Designing a minibinder against glutathione S-transferase from Mycobacteriales

A tryptophan on a strand, accompanied by a loop tyrosine, a methionine and a leucine, is the most distinctive residue of this site on glutathione S-transferase from Mycobacteriales. All structures and outcomes here were computed, so experiments might tell a different story.

Target sequence: MSGVSRLTSGVLQGGEPPAGSGTDTGVMQSRDADAAELLHMCSIEDWARARALGEHRPTSLAESGFIHLSAPYQIHLPANRLYRGRCDLVVLSVALNLLDCPVRWEPGVPSDPESMLFPHLYGPLPIAAVNSVANFRPGPDGFFEPLAQTTY

Starting binder, 69 residues: SLAEELQKLFDEFVEEFGDELDDEEVRDHYEQFNYFVNNAGNMSDEDLEEIIKHAKKVIKKLKKRKRKR

Computed backbone of the complex, before any changes:
Amino acid sequence: MSGVSRLTSGVLQGGEPPAGSGTDTGVMQSRDADAAELLHMCSIEDWARARALGEHRPTSLAESGFIHLSAPYQIHLPANRLYRGRCDLVVLSVALNLLDCPVRWEPGVPSDPESMLFPHLYGPLPIAAVNSVANFRPGPDGFFEPLAQTTY
Amino acid sequence: SLAEELQKLFDEFVEEFGDELDDEEVRDHYEQFNYFVNNAGNMSDEDLEEIIKHAKKVIKKLKKRKRKR
Repeated sequence: MSGVSRLTSGVLQGGEPPAGSGTDTGVMQSRDADAAELLHMCSIEDWARARALGEHRPTSLAESGFIHLSAPYQIHLPANRLYRGRCDLVVLSVALNLLDCPVRWEPGVPSDPESMLFPHLYGPLPIAAVNSVANFRPGPDGFFEPLAQTTY
Repeated sequence: SLAEELQKLFDEFVEEFGDELDDEEVRDHYEQFNYFVNNAGNMSDEDLEEIIKHAKKVIKKLKKRKRKR
């Protein structure tokens, strides 16, 4: 029963591979889910505290005025800068339409690629806006990898 | 429109660098531009203007850095 849709659409490599498989894994029910995937990482302990309080207010909110978010392709950059080697992190998937405060795409820190933009949430993150939570673990060398997107 | 301008920049990027996706920097920027094009409808004009400004800088930088031929 498994993924009967073989990933090797080799038969259809002739140039119409997008014809079906990518859109029909049948999971994208949130139509607005063409909307960006927005992610936030924090410790398991901080997530538990946020759930108890109803909202997440990391120290960066007080210090910088916003919460750092990331798209999947870039999340490893702040993870490796801030949390290298940590095994107590979770990744929260954030629903943009359930946020109470604006998200702005702005440059990251100087060590990030100069033209790469990161989403910044200018206010607390309500737990109601969190669609899912997953463990976020580094590889054996302590480094985090980018998270997968549906690009290839 | 700003979304159309961004689409044009993405098309330019793919035309120029689409065969260099084994280069990590090229692939990272491809992923970012692809994300923005697909999500432009969810972004303010202010954010789109900033994104376009950065996309132009990236394309110029990469052209300067890498001449495939």

The binder initially met the target through its second and third helices. Each design was built on the best one so far, called the reference, and mutations always refer to the binder.

1. The first mutation was p.Asn42Tyr, and its predicted consequence for complex formation was negligible. Asn42, on helix 2, had only grazed target Ala36 and Leu96, whereas the tyrosine rested against target Ala35. A ring meeting such a small side chain apparently added little, and the starting binder remained the reference.

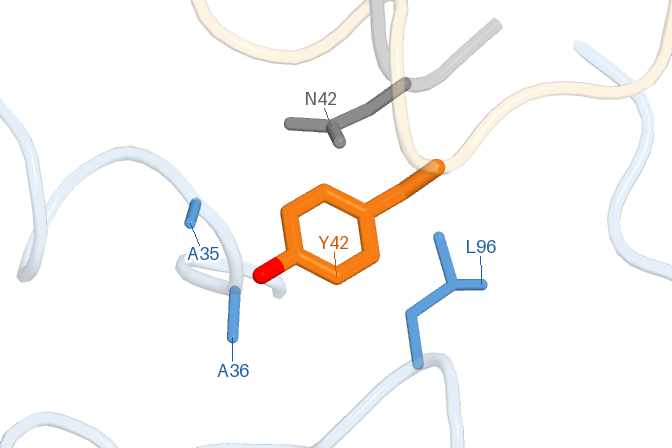
The p.Asn42Tyr site with target Ala35, Ala36 and Leu96, showing the old side chain in gray, the new one in orange and target residues in blue. These views use one predicted model apiece and draw its polar contacts as dashes; the description keeps to bonds found in a majority of the models.

2. Against the target, the p.Asp28Leu variant was predicted to perform far better than the reference. Asp28 on helix 2 had scarcely reached target Met116, but leucine nestled against both Met116 and Leu77. The pose shifted, and binder Gln32 traded a hydrogen bond to the target's Ser115 backbone for packing against its Leu117. Two greasy side chains probably made better company for leucine than for a carboxylate, which is costly to strip of water. This became the reference.

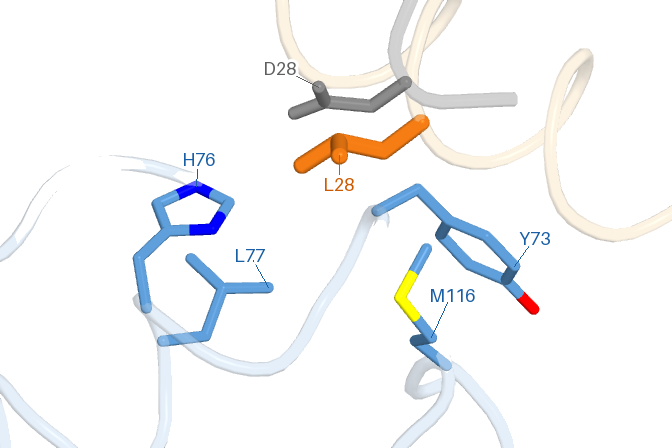
The p.Asp28Leu site with target Tyr73, His76, Leu77 and Met116.

3. With p.Phe36Gln, predicted binding worsened sharply. Phe36 on helix 2 had lain against target Trp105 and Leu117, while glutamine hardly reached either and the binder moved. A flexible polar amide was presumably a poor substitute for a ring covering this hydrophobic patch, and Phe36 stayed.

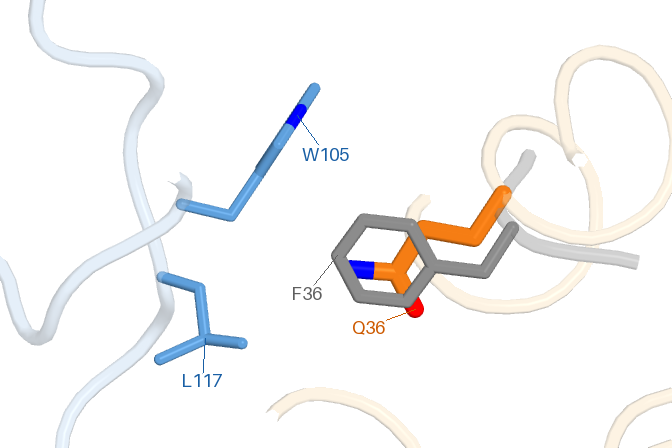
The p.Phe36Gln site with target Trp105 and Leu117.

4. Swapping in p.Lys61Gly left an equally good predicted binder. Lys61 on helix 3 had leaned on target Glu114, and glycine gave up most of that contact as the pose shifted. Despite the opposite charges, the pairing seemed dispensable. The reference was unchanged.

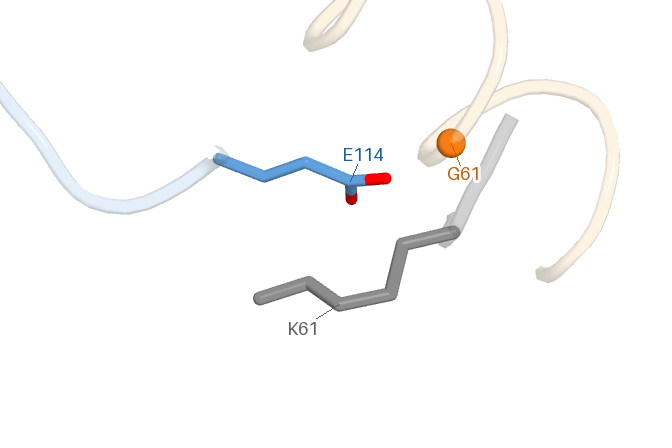
The p.Lys61Gly site with target Glu114.

5. For p.Tyr35Arg, the computed effect on complex formation was a loss. Tyr35 on helix 2 had spanned target Tyr73 and Trp105, but arginine retained only Tyr73, from which binder Glu31 also separated in the altered pose. An aromatic ring probably fitted between the two target rings better than a charged chain did. The mutation was dropped.

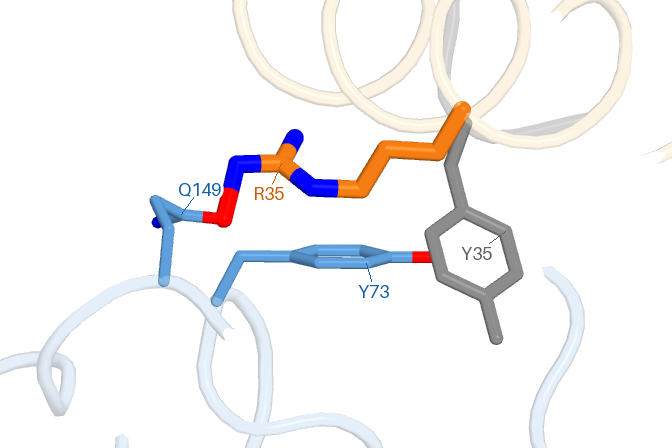
The p.Tyr35Arg site with target Tyr73 and Gln149, the old binder laid onto the new pose.

6. The p.Leu28Arg/p.Ile51Met variant was predicted to perform worse than the reference. Arg28 still lay against target Leu77 and Met116, and Met51 on helix 3 made fuller contact with target Leu117, which binder Phe36 lost as the pose moved. Returning a charge to the hydrophobic patch was a plausible cause, although neither mutation was tested alone. Neither was kept.

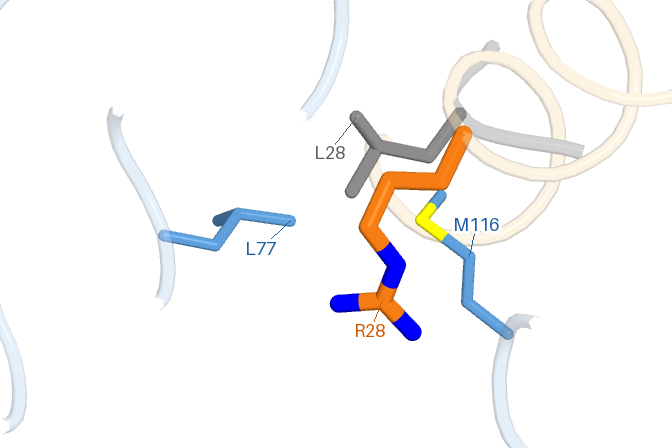
The p.Leu28Arg site with target Leu77 and Met116, the old binder laid onto the new pose.

7. With p.Tyr30Phe, modelled binding improved. Tyr30 on helix 2 had made no lasting target contact, whereas phenylalanine settled against Thr150 and Tyr152 in the target's C-terminal tail. In the shifted pose, binder Glu31 also met target Gln149 and hydrogen-bonded to the backbone and side chain of Thr150. Removing the hydroxyl may have made the ring easier to bury there. This became the reference.

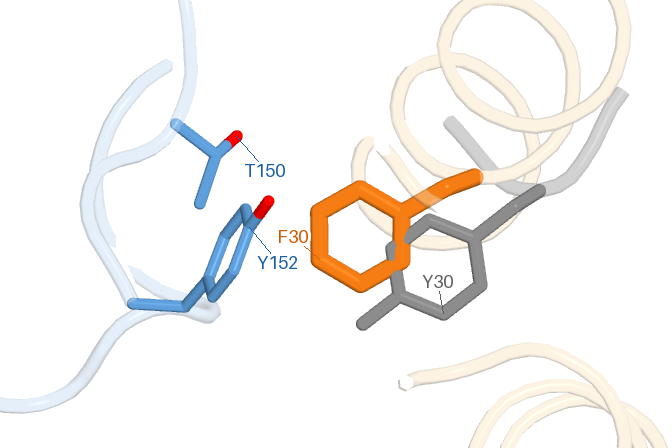
The p.Tyr30Phe site with target Thr150 and Tyr152.

8. Introducing p.Asn38Asp left predicted affinity about where it was. Neither side chain engaged the target consistently from this helix 2 position, so the added charge probably had little to act on. Asn38 stayed.

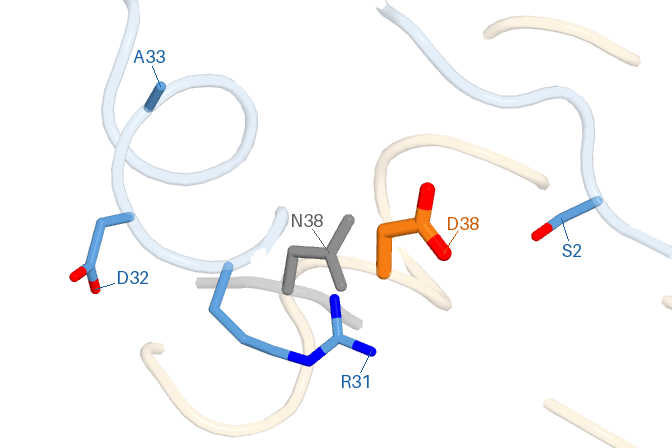
The p.Asn38Asp site with target Ser2, Arg31, Asp32 and Ala33.

9. For p.Gln32His, the predicted consequence was a large loss. Gln32 on helix 2 had fitted among target Tyr73, Met116 and Leu117, hydrogen-bonding to Tyr73 and the Leu117 backbone. Histidine preserved all of this, so the contacts did not explain the result. A rigid ring may have made the same bonds with poorer geometry. The mutation was discarded.

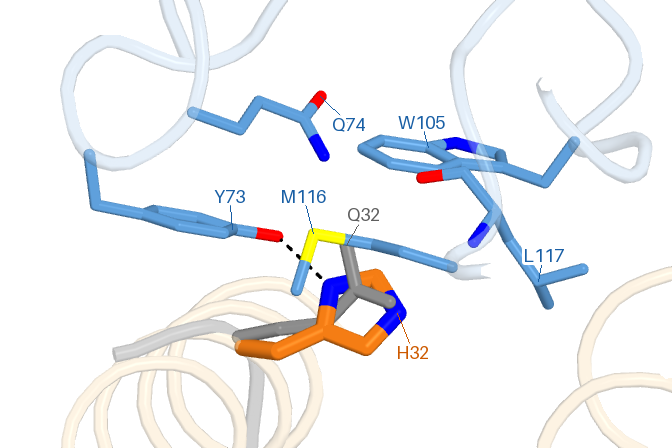
The p.Gln32His site with target Tyr73, Gln74, Trp105, Met116 and Leu117.

10. Against the target, the p.Gln32Lys variant was computed to fare far worse than the reference. The binder could not be placed reliably, leaving no new contacts to interpret. Glutamine's neutral amide both donates and accepts hydrogen bonds, while lysine only donates and carries a charge, which may have been unwelcome here. Gln32 stayed.

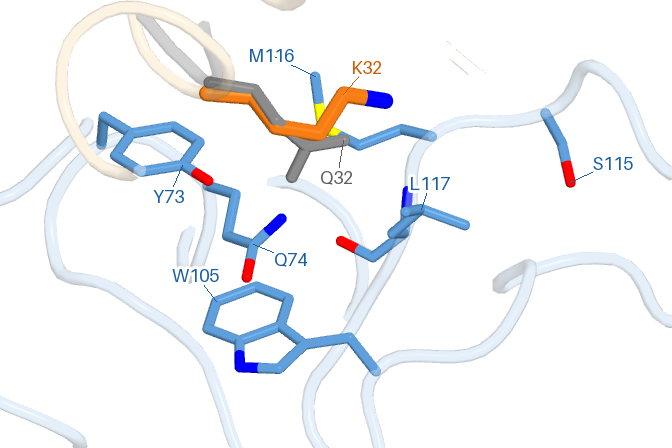
The p.Gln32Lys variant laid onto the earlier design's pose, with target residues including Tyr73, Met116 and Leu117.

11. With p.His29Arg/p.Asp47Asn, predicted binding improved. On helix 2, Arg29 kept the histidine's contact with target Met116 and added a hydrogen bond to the target's Glu114 backbone. On helix 3, where Asp47 had lacked a stable partner, Asn47 lay along target Arg104 and Trp105 and bonded to the latter's backbone. Binder Ile51 also reached that tryptophan, and binder His54 moved its backbone bond from target Ser115 to Pro113. Either mutation could have been responsible, and both entered the reference.

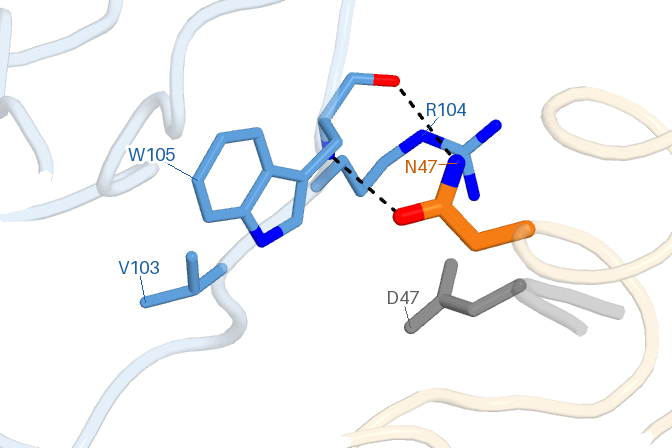
The p.Asp47Asn site with target Val103, Arg104 and Trp105.

12. Swapping in p.Asn38Leu/p.Glu46Gln gave a binder of much the same predicted strength. Position 38 still found no regular partner, while Gln46 on helix 3 lost the glutamate's salt bridge to target Arg104. Either that bridge was worth little or gains elsewhere offset it, such as a bond from binder Tyr35 to the target's Glu37 backbone. The reference stood.

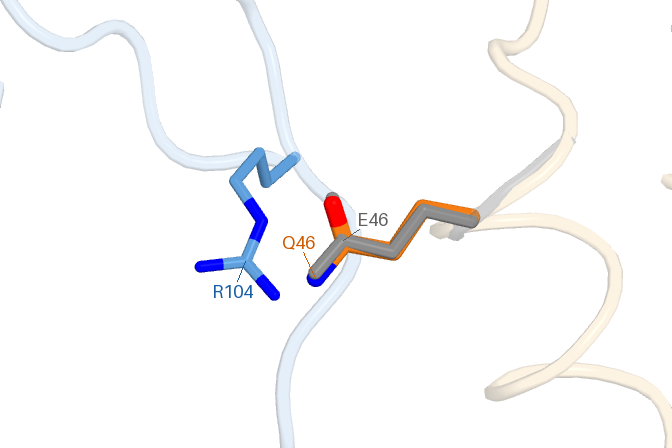
The p.Glu46Gln site with target Arg104.

13. For p.Arg29Ala, the modelled effect on complex formation was a large loss. Alanine gave up both the bond to the target's Glu114 backbone and the contact with its Met116. Binder Leu28 also left target Leu77, and binder Gln32 lost its bond to target Tyr73. Cutting the side chain back to a methyl group seemed to unsettle its neighbours, despite new bonds to the target's Ser115 backbone. Arg29 stayed.

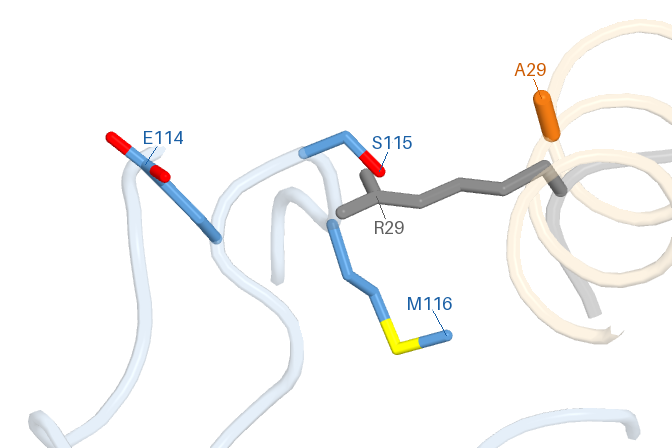
The p.Arg29Ala site with target Glu114, Ser115 and Met116.

14. The p.Arg29Gln/p.Ile51Met variant was predicted to perform on par with the reference. Gln29 only brushed target Glu114 and Met116, and position 51 switched from target Trp105 to Leu117. The shifted pose added bonds from binder Tyr35 and Asn47 to the backbones of target Glu37 and Val103, respectively. Arginine thus appeared replaceable here, perhaps because glutamine kept more bulk than alanine or because Met51 compensated. Neither mutation was carried forward.

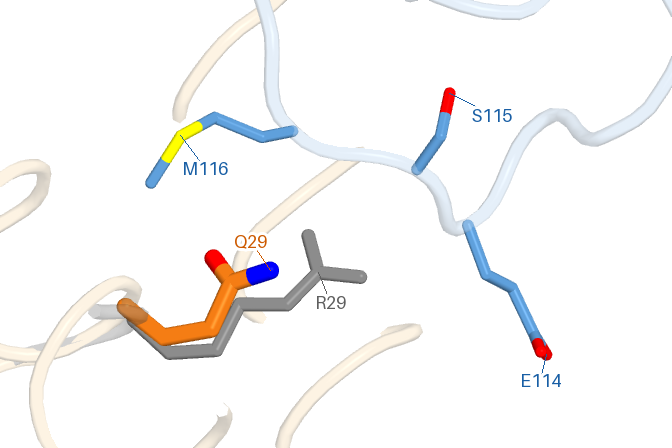
The p.Arg29Gln site with target Glu114, Ser115 and Met116.

15. With p.Glu50Asp, computed binding held. The shorter acid on helix 3 still formed a salt bridge with target Arg104, although binder Glu46 lost its own. That arginine apparently had no need of both partners, and the reference was retained.

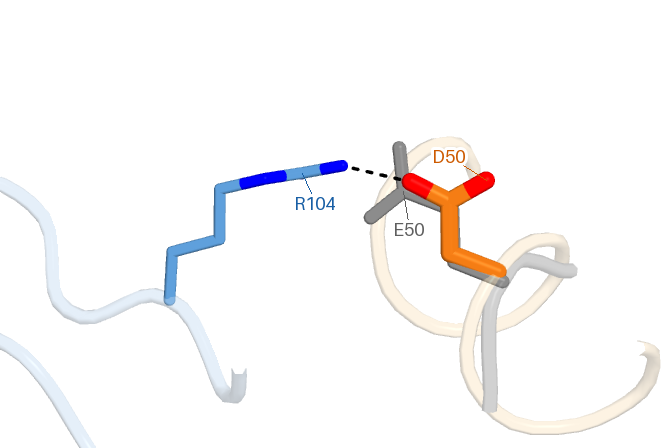
The p.Glu50Asp site with target Arg104.

16. Swapping in p.His54Ser left a far weaker predicted binder. His54 on helix 3 had bonded to the target's Pro113 backbone and rested against its Glu114 and Leu117, whereas serine merely skimmed target Glu114 and Ser115. As the pose changed, binder Leu28 lost target Leu77, and binder Gln32 lost its bond to target Tyr73 and its contact with Met116. Serine was probably too short to brace this loop, and His54 stayed.

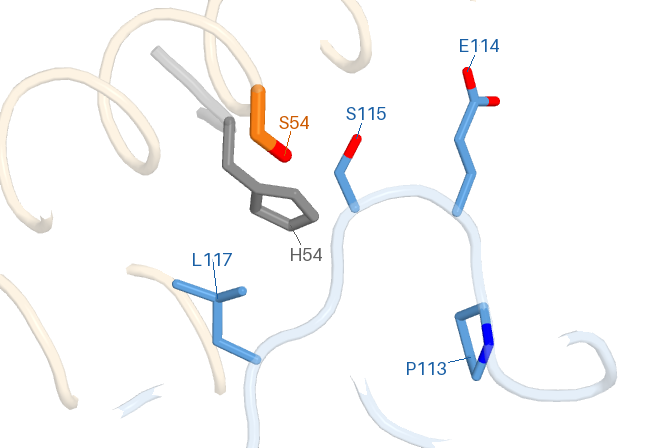
The p.His54Ser site with target Pro113, Glu114, Ser115 and Leu117.

17. For p.Leu21Met/p.Glu46Tyr, the prediction was no real difference in complex formation. Met21, in a binder loop, met target Tyr152 as leucine had, while Tyr46 lay against target Arg104 in place of the salt bridge. Other contacts came and went, perhaps cancelling out. The pair was not kept.

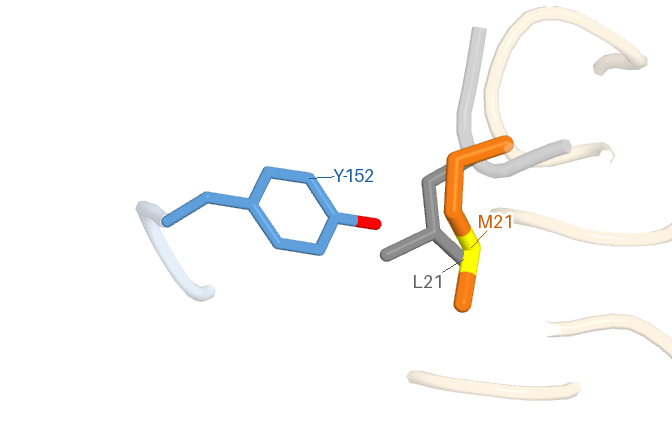
The p.Leu21Met site in the double mutant, with target Tyr152.

18. Alone, p.Leu21Met was expected to perform on par with the reference. Both hydrophobic side chains contacted target Tyr152, suggesting that either served and that this mutation had not masked a sizeable effect of Tyr46 in the previous design. Leu21 stayed.

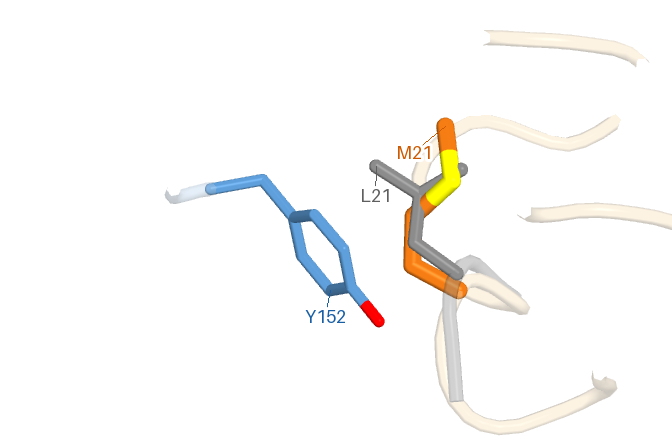
The p.Leu21Met site with target Tyr152.

The overall best was design 11, carrying p.Asp28Leu/p.His29Arg/p.Tyr30Phe/p.Asp47Asn. It was predicted to bind far better than the starting binder, with a confidently modelled interface.

Final sequence: SLAEELQKLFDEFVEEFGDELDDEEVRLRFEQFNYFVNNAGNMSDENLEEIIKHAKKVIKKLKKRKRKR

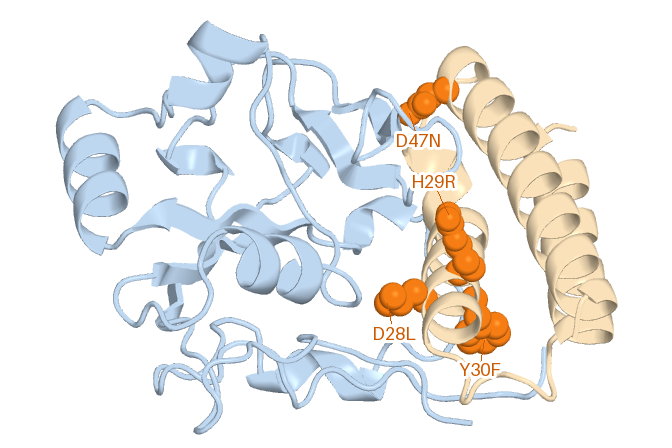
The whole final complex, with the target in pale blue, the binder in pale orange and side chains that differ from the start as orange spheres.

The predictions favored a hydrophobic framework on binder helix 2: Leu28 against target Leu77 and Met116, Phe30 against target Thr150 and Tyr152, Tyr35 across target Tyr73 and Trp105, and Phe36 over target Trp105 and Leu117. They also favored polar side chains that reached the target's backbone, above all binder Gln32 and His54, with Arg29 and Asn47 helping as a pair. Binder positions 21, 38, 42, 46, 50 and 61 tolerated the replacements tried without benefiting from them. The things to avoid, by these predictions, were charge at binder position 28, loss of the aromatic ring at 35 or 36, very small side chains at 29 or 54, and histidine or lysine in place of Gln32.